# Mutating a minibinder against FabZ

The target was the 3-hydroxyacyl-[acyl-carrier-protein] dehydratase FabZ from Chloroflexus aggregans.

Target sequence: MLSIQEIMALIPHRYPFLLVDRIVELEPGVRAVGEKLVSANEPYFQGHFPGNPIMPGVLILEALAQTGAVAALSLPEHAGKLVLFAGIDGARFKRVVRPGDTLRLEVQLERMRRGIGKGQARATVADQLACEAELLFAVTDPTK

Starting binder: DELEKKIKKQAKENLKEAAKRGFDYVRPERKILNGKKMVWFAFGNKKDPYKWAGALMPVSELKN

Predicted complex (target, then binder):
């Protein structure tokens, strides 16, 4: 299991845009399973929606992407790099996610080619599918 | 021992790549992740305490 401090060493995301609390399974370059504890005090609930807190579906996709970034950026050749979206395909939102839910974030990376990759992403709450998508991403050296 | 030599060799190689992004030292650490033996590589910069990164590799992938 990777702690939040270890996650912050692997990916550059920080509060308030770091959306993965721990990594419970990791195979570098291949697969990661993360967890997010959805809390009532997260800032986006102020606006989404007043009196009816619902986690935005696009932020579930972002949490999945950060989980995939842990798998991709844990490889030594990618230390200190960034991951940027290149595309999102087939996104489906099957269940509403609310404060008190625990998201399980599963990302399986397909074979990567020179910093370009694709990941199969699934988010569940209590073993029920909440979101699935195919994520296309580029691993980018910020010092280019 | 032999494992420690493999780890130090891999850390030097990993630092060569990370140095392209401004890291100038590495500290390897043995780690168990889900029952698997891993090596954690902590990269830093002696002049910038806010510049740090990590990487991870299974012990089984270390080369002689």
């Amino acid at each position: 299991m990777l702690s939040i401090q270890e996650i912050m060493a692997l990916i550059p995301h920080r509060y308030p845009f770091l959306l993965v609390d721990r990594i419970v399974e990791l195979e570098p370059g291949v697969r990661a399973v993360g967890e997010k504890l959805v809390s009532a005090n997260e800032p986006y609930f102020q606006g989404h929606f007043p009196g009816n807190p619902i986690m935005p579906g696009v932020l579930i996709l972002e949490a999945l992407a950060q989980t995939g970034a842990v798998a991709a950026l844990s490889l030594p050749e990618h230390a200190g790099k960034l991951v940027l979206f290149a595309g999102i395909d087939g996104a489906r939102f099957k269940r509403v996610v609310r404060p008190g839910d625990t998201l399980r974030l599963e990302v399986q990376l397909e074979r990567m080619r020179r910093g370009i990759g694709k990941g199969q992403a699934r988010a569940t709450v209590a073993d029920q599918l909440a979101c699935e998508a195919e994520l296309l991403f580029a691993v980018t050296d910020p010092t280019k | 021992d032999e494992l420690e030599k493999k780890i130090k060799k891999q850390a030097k190689e990993n630092l060569k790549e990370a140095a392209k992004r401004g890291f100038d030292y590495v500290r390897p650490e043995r780690k168990i992740l889900n029952g698997k033996k891993m090596v954690w590589f902590a990269f830093g910069n002696k002049k910038d305490p806010y510049k740090w990164a990590g990487a991870l590799m299974p012990v089984s992938e270390l080369k002689n």

Every structure and outcome here reflects a computer model's prediction of the interface, not a laboratory measurement.

## G54A+E61Q

The binder's G54, in strand 3, shared a backbone hydrogen bond with target A9, while its loop residue E61 had no lasting target contact. With alanine and glutamine in their places, predicted binding improved, and this mutant became the incumbent.

A54 kept the hydrogen bond and also nestled against target A9. Its added methyl group probably filled a small gap, though Q61, still out of contact, may have contributed.

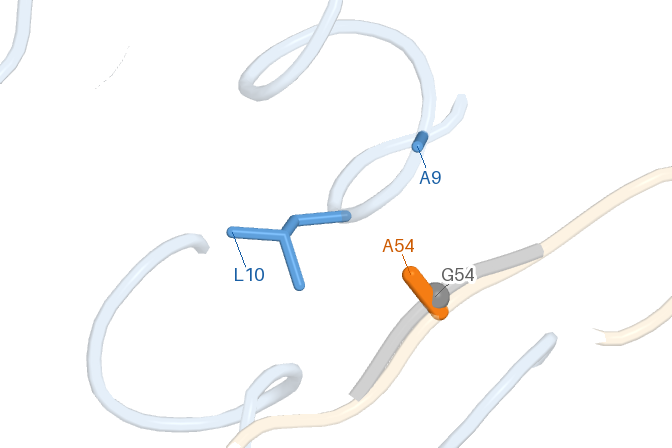
G54A beside target A9 and L10, with the old residue in gray, the new one in orange and the target's residues in blue. Throughout, dashed lines are the polar contacts of just the one model drawn; the description keeps to bonds found in a majority of the models.

## F43Q+A53S

In binder strand 2, F43 rested against target A79, and in strand 3, A53 grazed target A9 and G80. Making both polar sharply lowered predicted affinity.

The mutant could not be reliably placed on FabZ. Polar groups are costly to bury without hydrogen-bond partners, so either may have suited these small, nonpolar neighbors poorly.

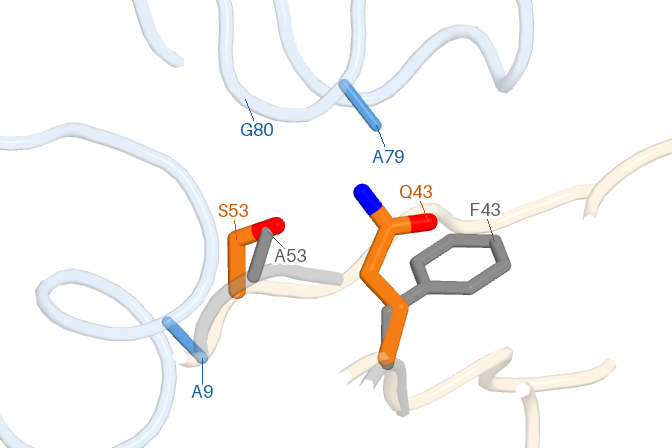
A53S and F43Q with target A9, A79 and G80.

## N34M+A53E

The binder's loop residue N34 hydrogen-bonded to the backbone of target V24, while A53 skimmed target A9 and G80. The double mutant ranked far worse than the incumbent.

Its binding position was uncertain. Methionine cannot reproduce an amide's hydrogen bonding, and glutamate brings bulk and charge where there had been a methyl group. Either could explain the loss.

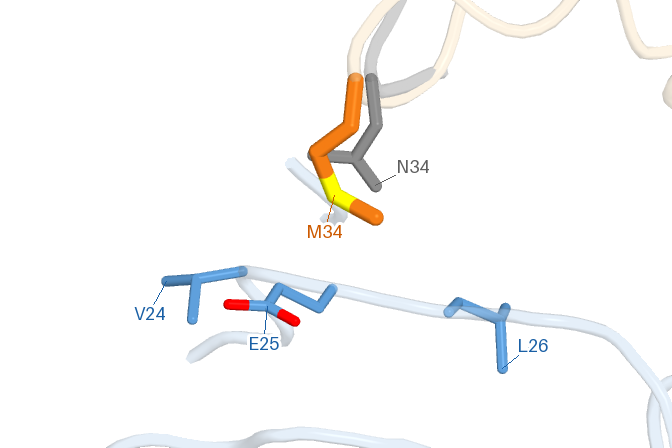
N34M near target V24, E25 and L26.

## L33F+M38L+F43R+W52Y

Binder L33, in strand 1, lay against target M1, L2 and L26. In strand 2, M38 met target P28 and F43 met target A79, while the loop residue W52 covered target M8 and A9. Replacing all four was predicted to diminish binding greatly.

No dependable complex emerged. Arginine's charge at a nonpolar contact was one suspect, but the other mutations also reshaped the packing surface.

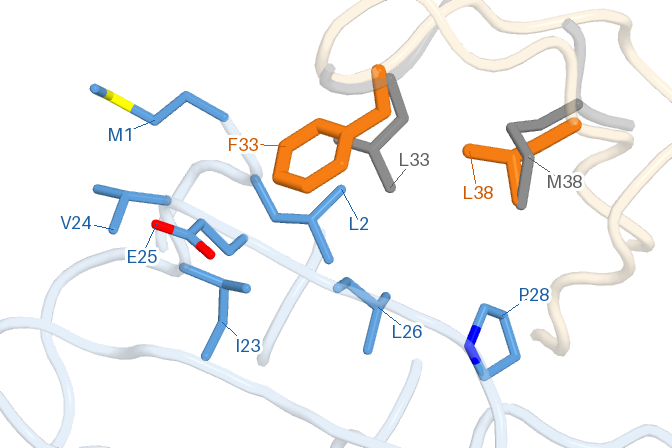
L33F and M38L among target residues including M1, L2, L26 and P28.

## F23L+N34R

Both mutations sat in binder loops, where F23 leaned on target G80 and N34 bonded to the backbone of target V24. Predicted affinity fell steeply.

The new contacts could not be determined. Arginine can donate hydrogen bonds but may have been too long to stand in for asparagine, and leucine lacks phenylalanine's flat face.

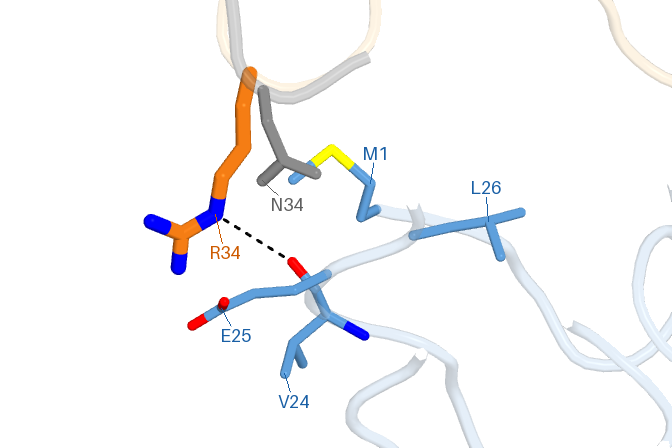
N34R alongside target M1, V24, E25 and L26.

## K20R+F23Y+A53D+L56A

Binder K20, in the helix, brushed target T143, F23 met target G80, and A53 lay just within reach of target A9 and G80. In strand 3, L56 fitted against target L26 and P28 and shared a backbone hydrogen bond with target S74. Predicted binding was greatly reduced.

The prediction settled on no clear arrangement. Trimming L56 probably removed useful hydrophobic surface, and aspartate at position 53 may have carried a penalty for burying charge.

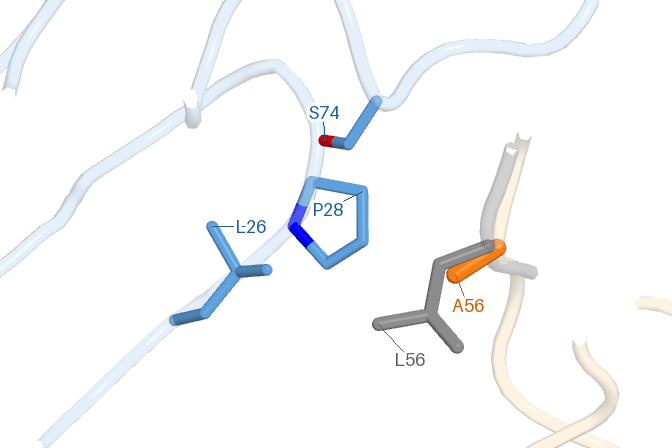
L56A with target L26, P28 and S74, the mutant overlaid on the earlier design's pose.

## F43I+L56A

Binder F43 contacted target A79, and the L56 side chain spanned target L26 and P28. With smaller nonpolar residues at both sites, the design ranked far worse.

I43 only grazed target A79. A56 kept the backbone bond to target S74 but lost the side-chain packing. Elsewhere, binder A54 gained target L10, while R21 lost target G80 and W40 lost target A9. The smaller side chains probably left the interface underfilled, though their effects could not be separated.

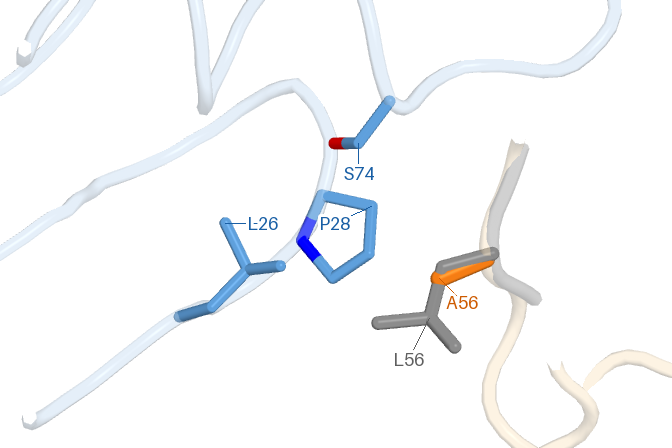
L56A facing target L26, P28 and S74.

## K20N+K31Q

Binder K20 made only glancing contact with target T143, whereas K31, in strand 1, formed a salt bridge with target E6. Predicted affinity was much lower with both lysines neutralized.

The binder had no well-defined placement. Glutamine cannot form a salt bridge, making K31Q the likelier cause, although it was not tested alone.

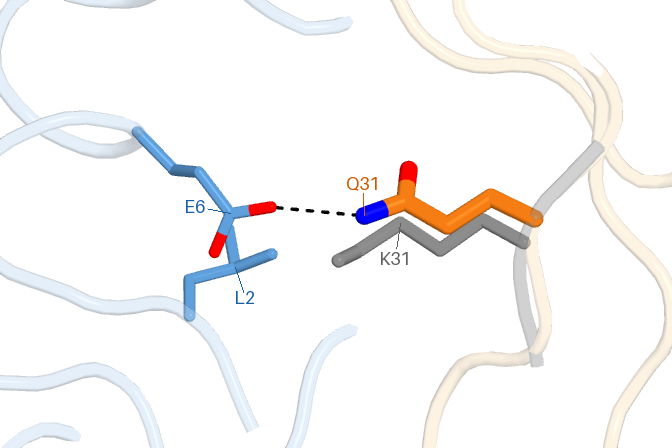
K31Q next to target L2 and E6.

## N14F+F23K+L33M+L56D

From the binder's helix, N14 touched target P76. F23 met target G80, L33 met target M1, L2 and L26, and L56 sat against target L26 and P28. This combination ranked far worse than the incumbent.

No trustworthy contacts could be read. Aspartate seemed especially ill suited to the nonpolar patch under position 56, but any of the four mutations could have contributed.

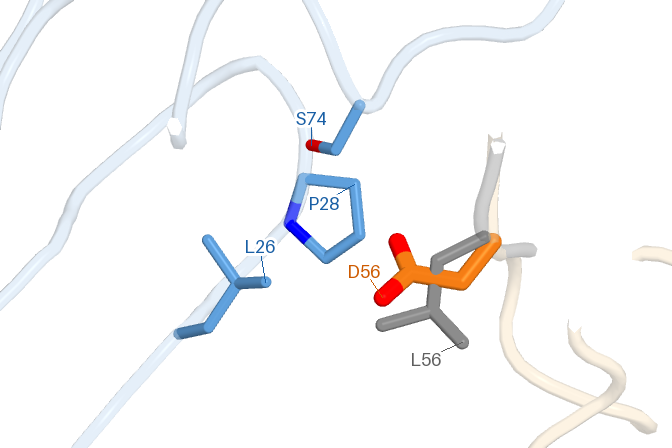
L56D near target L26, P28 and S74, the mutant superimposed on the earlier design's pose.

## W40F+L56V

Binder W40, in strand 2, lay across target E6, A9 and L10, while L56 contacted target L26 and P28. Predicted binding was essentially unchanged, and the incumbent stayed.

F40 touched target L2, E6 and L10. V56 retained leucine's contacts, including the backbone bond, and added packing against target S74. Nearby, binder M38 lost target P28, K31 and A53 settled against target E6 and A79 respectively, and binder E29 approached the like-charged target E6. Both smaller residues apparently kept enough hydrophobic bulk for gains and losses to balance.

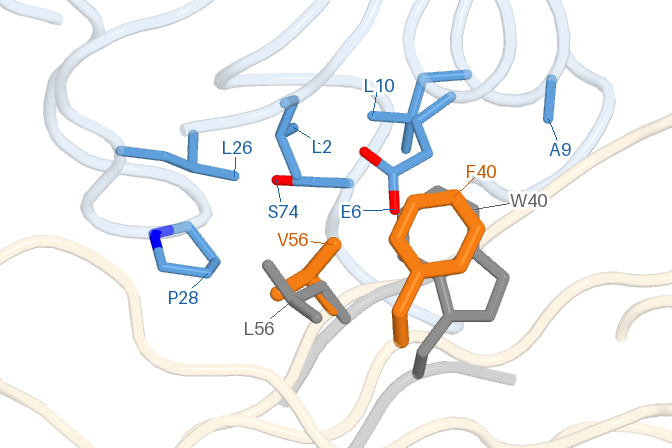
L56V and W40F with target L2, E6, A9, L10, L26, P28 and S74.

## E17I+R21Y+A55L+L56K

On the binder's helix, E17 touched target E77. R21 formed a salt bridge with target D141, hydrogen-bonded to the backbone of target A79 and lay along target G80, K81 and T143. In strand 3, A55 met target P76 and L56 met target L26 and P28. Predicted affinity fell heavily.

The complex was left unresolved. Tyrosine could not supply arginine's charge, and lysine brought a charge to a hydrophobic site, so both were plausible causes.

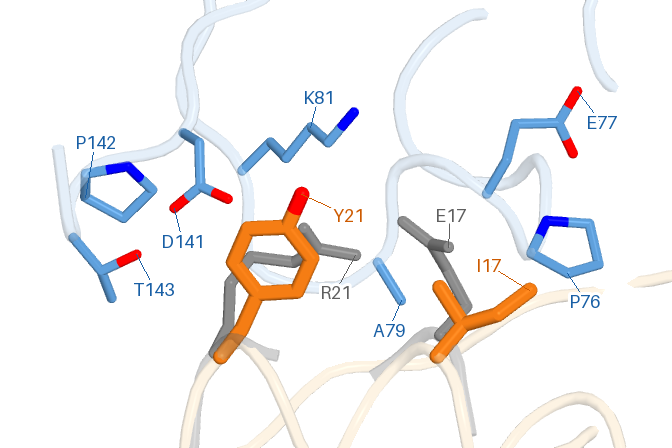
R21Y and E17I near target E77, A79, K81, D141 and T143, the mutant laid over the earlier design's pose.

## A19K+E29Y+K31L+W52I

Binder A19, in the helix, and E29, in strand 1, had no consistent target partners. K31 paired with target E6, and W52 rested on target M8 and A9. The mutant ranked far worse.

K19, Y29 and L31 made no sustained contact, and I52 merely brushed target M8, A9 and R14. Losing the salt bridge was a plausible cause, echoing the K31Q mutant, though the other changes could not be excluded.

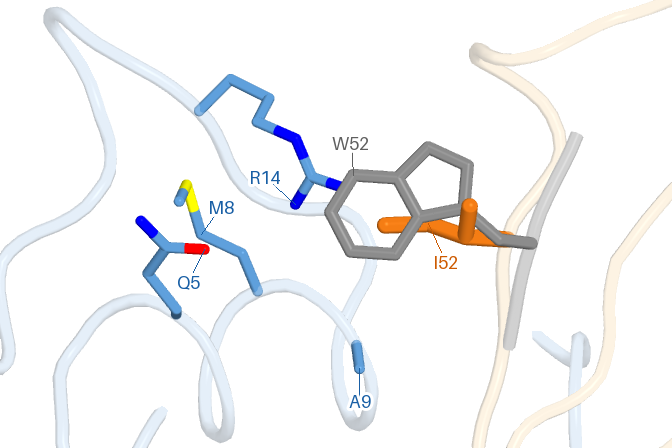
W52I beside target Q5, M8, A9 and R14.

## K31D+A55W

Binder K31 offered a positive charge to target E6, while the small A55 tucked against target P76. Reversing that charge and enlarging the alanine was predicted to diminish binding severely.

No convincing bound structure resulted. Aspartate would be expected to repel target E6, and tryptophan may have crowded the target loop around P76.

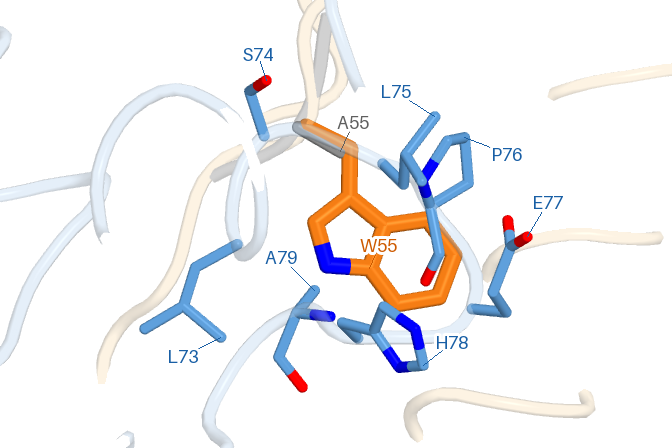
A55W against the target stretch from L73 to A79, the mutant overlaid on the earlier design's pose.

## R27K+I32V+Y50D+W52S

Binder R27 and I32, in strand 1, and the loop residue Y50 had no persistent target contacts. W52 covered target M8 and A9. Predicted affinity rose, and all four mutations joined G54A+E61Q in the new incumbent.

K27, V32 and D50 stayed out of contact, S52 only skimmed target A9, and binder A54 now reached target L10. The tryptophan was evidently dispensable in this setting. Strand 3 may have seated more closely, but the contacts did not clearly explain the gain.

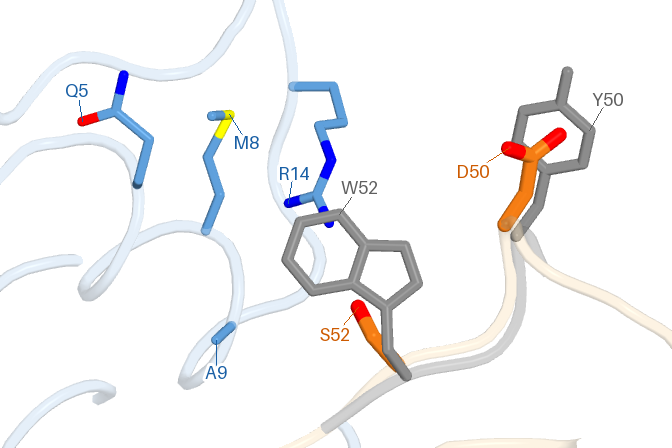
W52S and Y50D with target Q5, M8, A9 and R14.

## K20L+R21I+N34Y+W40I

Binder K20 grazed target T143, and R21 engaged target D141 and the A79 backbone. N34 bonded to target V24 and touched target E25, while W40 spanned target E6, A9 and L10. Against the new incumbent, predicted binding was drastically reduced.

The binder's position could not be pinned down. Removing R21's polar interactions, N34's amide and W40's broad ring probably disturbed several anchors at once.

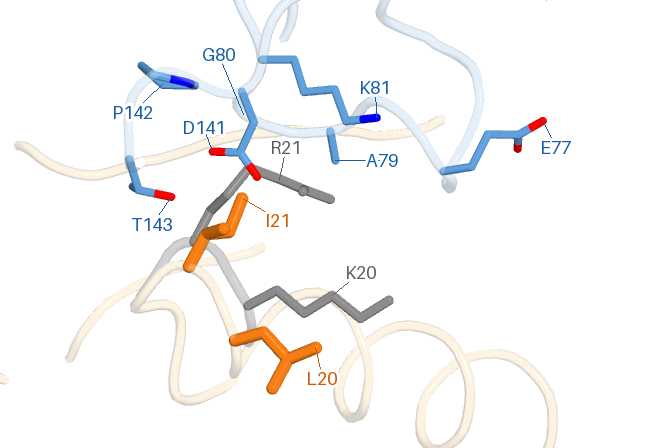
R21I and K20L near target A79, G80, K81, D141 and T143, the mutant superimposed on the earlier design's pose.

## N14I+K20I+L33Y+A54L

Binder N14 touched target P76, K20 brushed target T143, L33 met target M1 and L26, and A54 fitted against target A9 and L10. This mutant ranked far worse.

I14 and I20 kept the old contacts. Y33 added target L2 and a hydrogen bond to the backbone of target M1, and L54 added target E6. Elsewhere, binder E17, R21 and K31 lost their packing against target E77, T143 and L2 respectively. Extra bulk at position 33 or 54 may have nudged the binder out of place, but the contacts alone did not account for so large a drop.

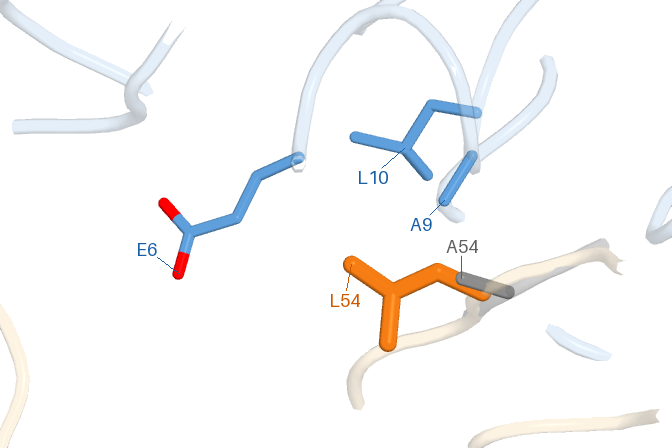
A54L beside target E6, A9 and L10.

## G54A+E61Q+R27K+I32V+Y50D+W52S

The best design overall carried these six mutations and ranked far better than the start, with a confidently predicted interface.

Final binder: DELEKKIKKQAKENLKEAAKRGFDYVKPERKVLNGKKMVWFAFGNKKDPDKSAAALMPVSQLKN

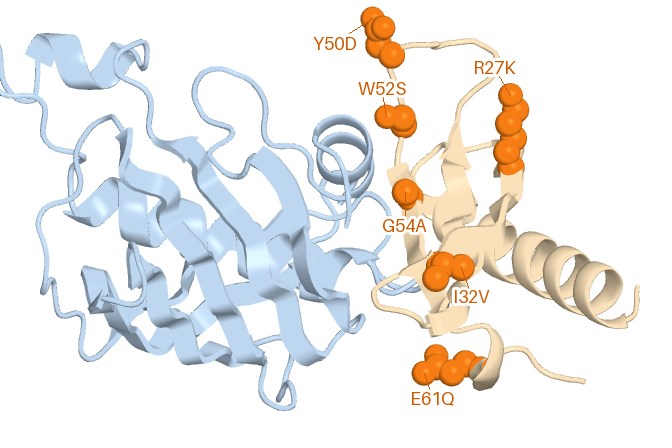
The whole final complex, with the target in pale blue, the binder in pale orange and side chains that differ from the start as orange spheres.

## What FabZ wants from a binder

Because mutations always came in groups, the preferences at single positions are inferences. The predictions favored a binder whose third strand hydrogen-bonded through its backbone to target A9 and S74, with small alanines at positions 53 to 55 and leucine or valine at 56 to cover target L26 and P28. Around that strand, they favored an aromatic residue at 40 over target L10, phenylalanine at 43 against target A79, and leucine at 33 beside target M1 and L26.

The favored polar anchors were arginine at 21 for target D141 and the A79 backbone, lysine at 31 for target E6, and asparagine at 34 for the target's V24 backbone. Position 52 did not need a large side chain. The predictions argued against replacing those polar anchors, putting polar or charged groups at 43 or 53, enlarging 54 or 55 well beyond alanine, and either charging position 56 or cutting it back to a methyl group.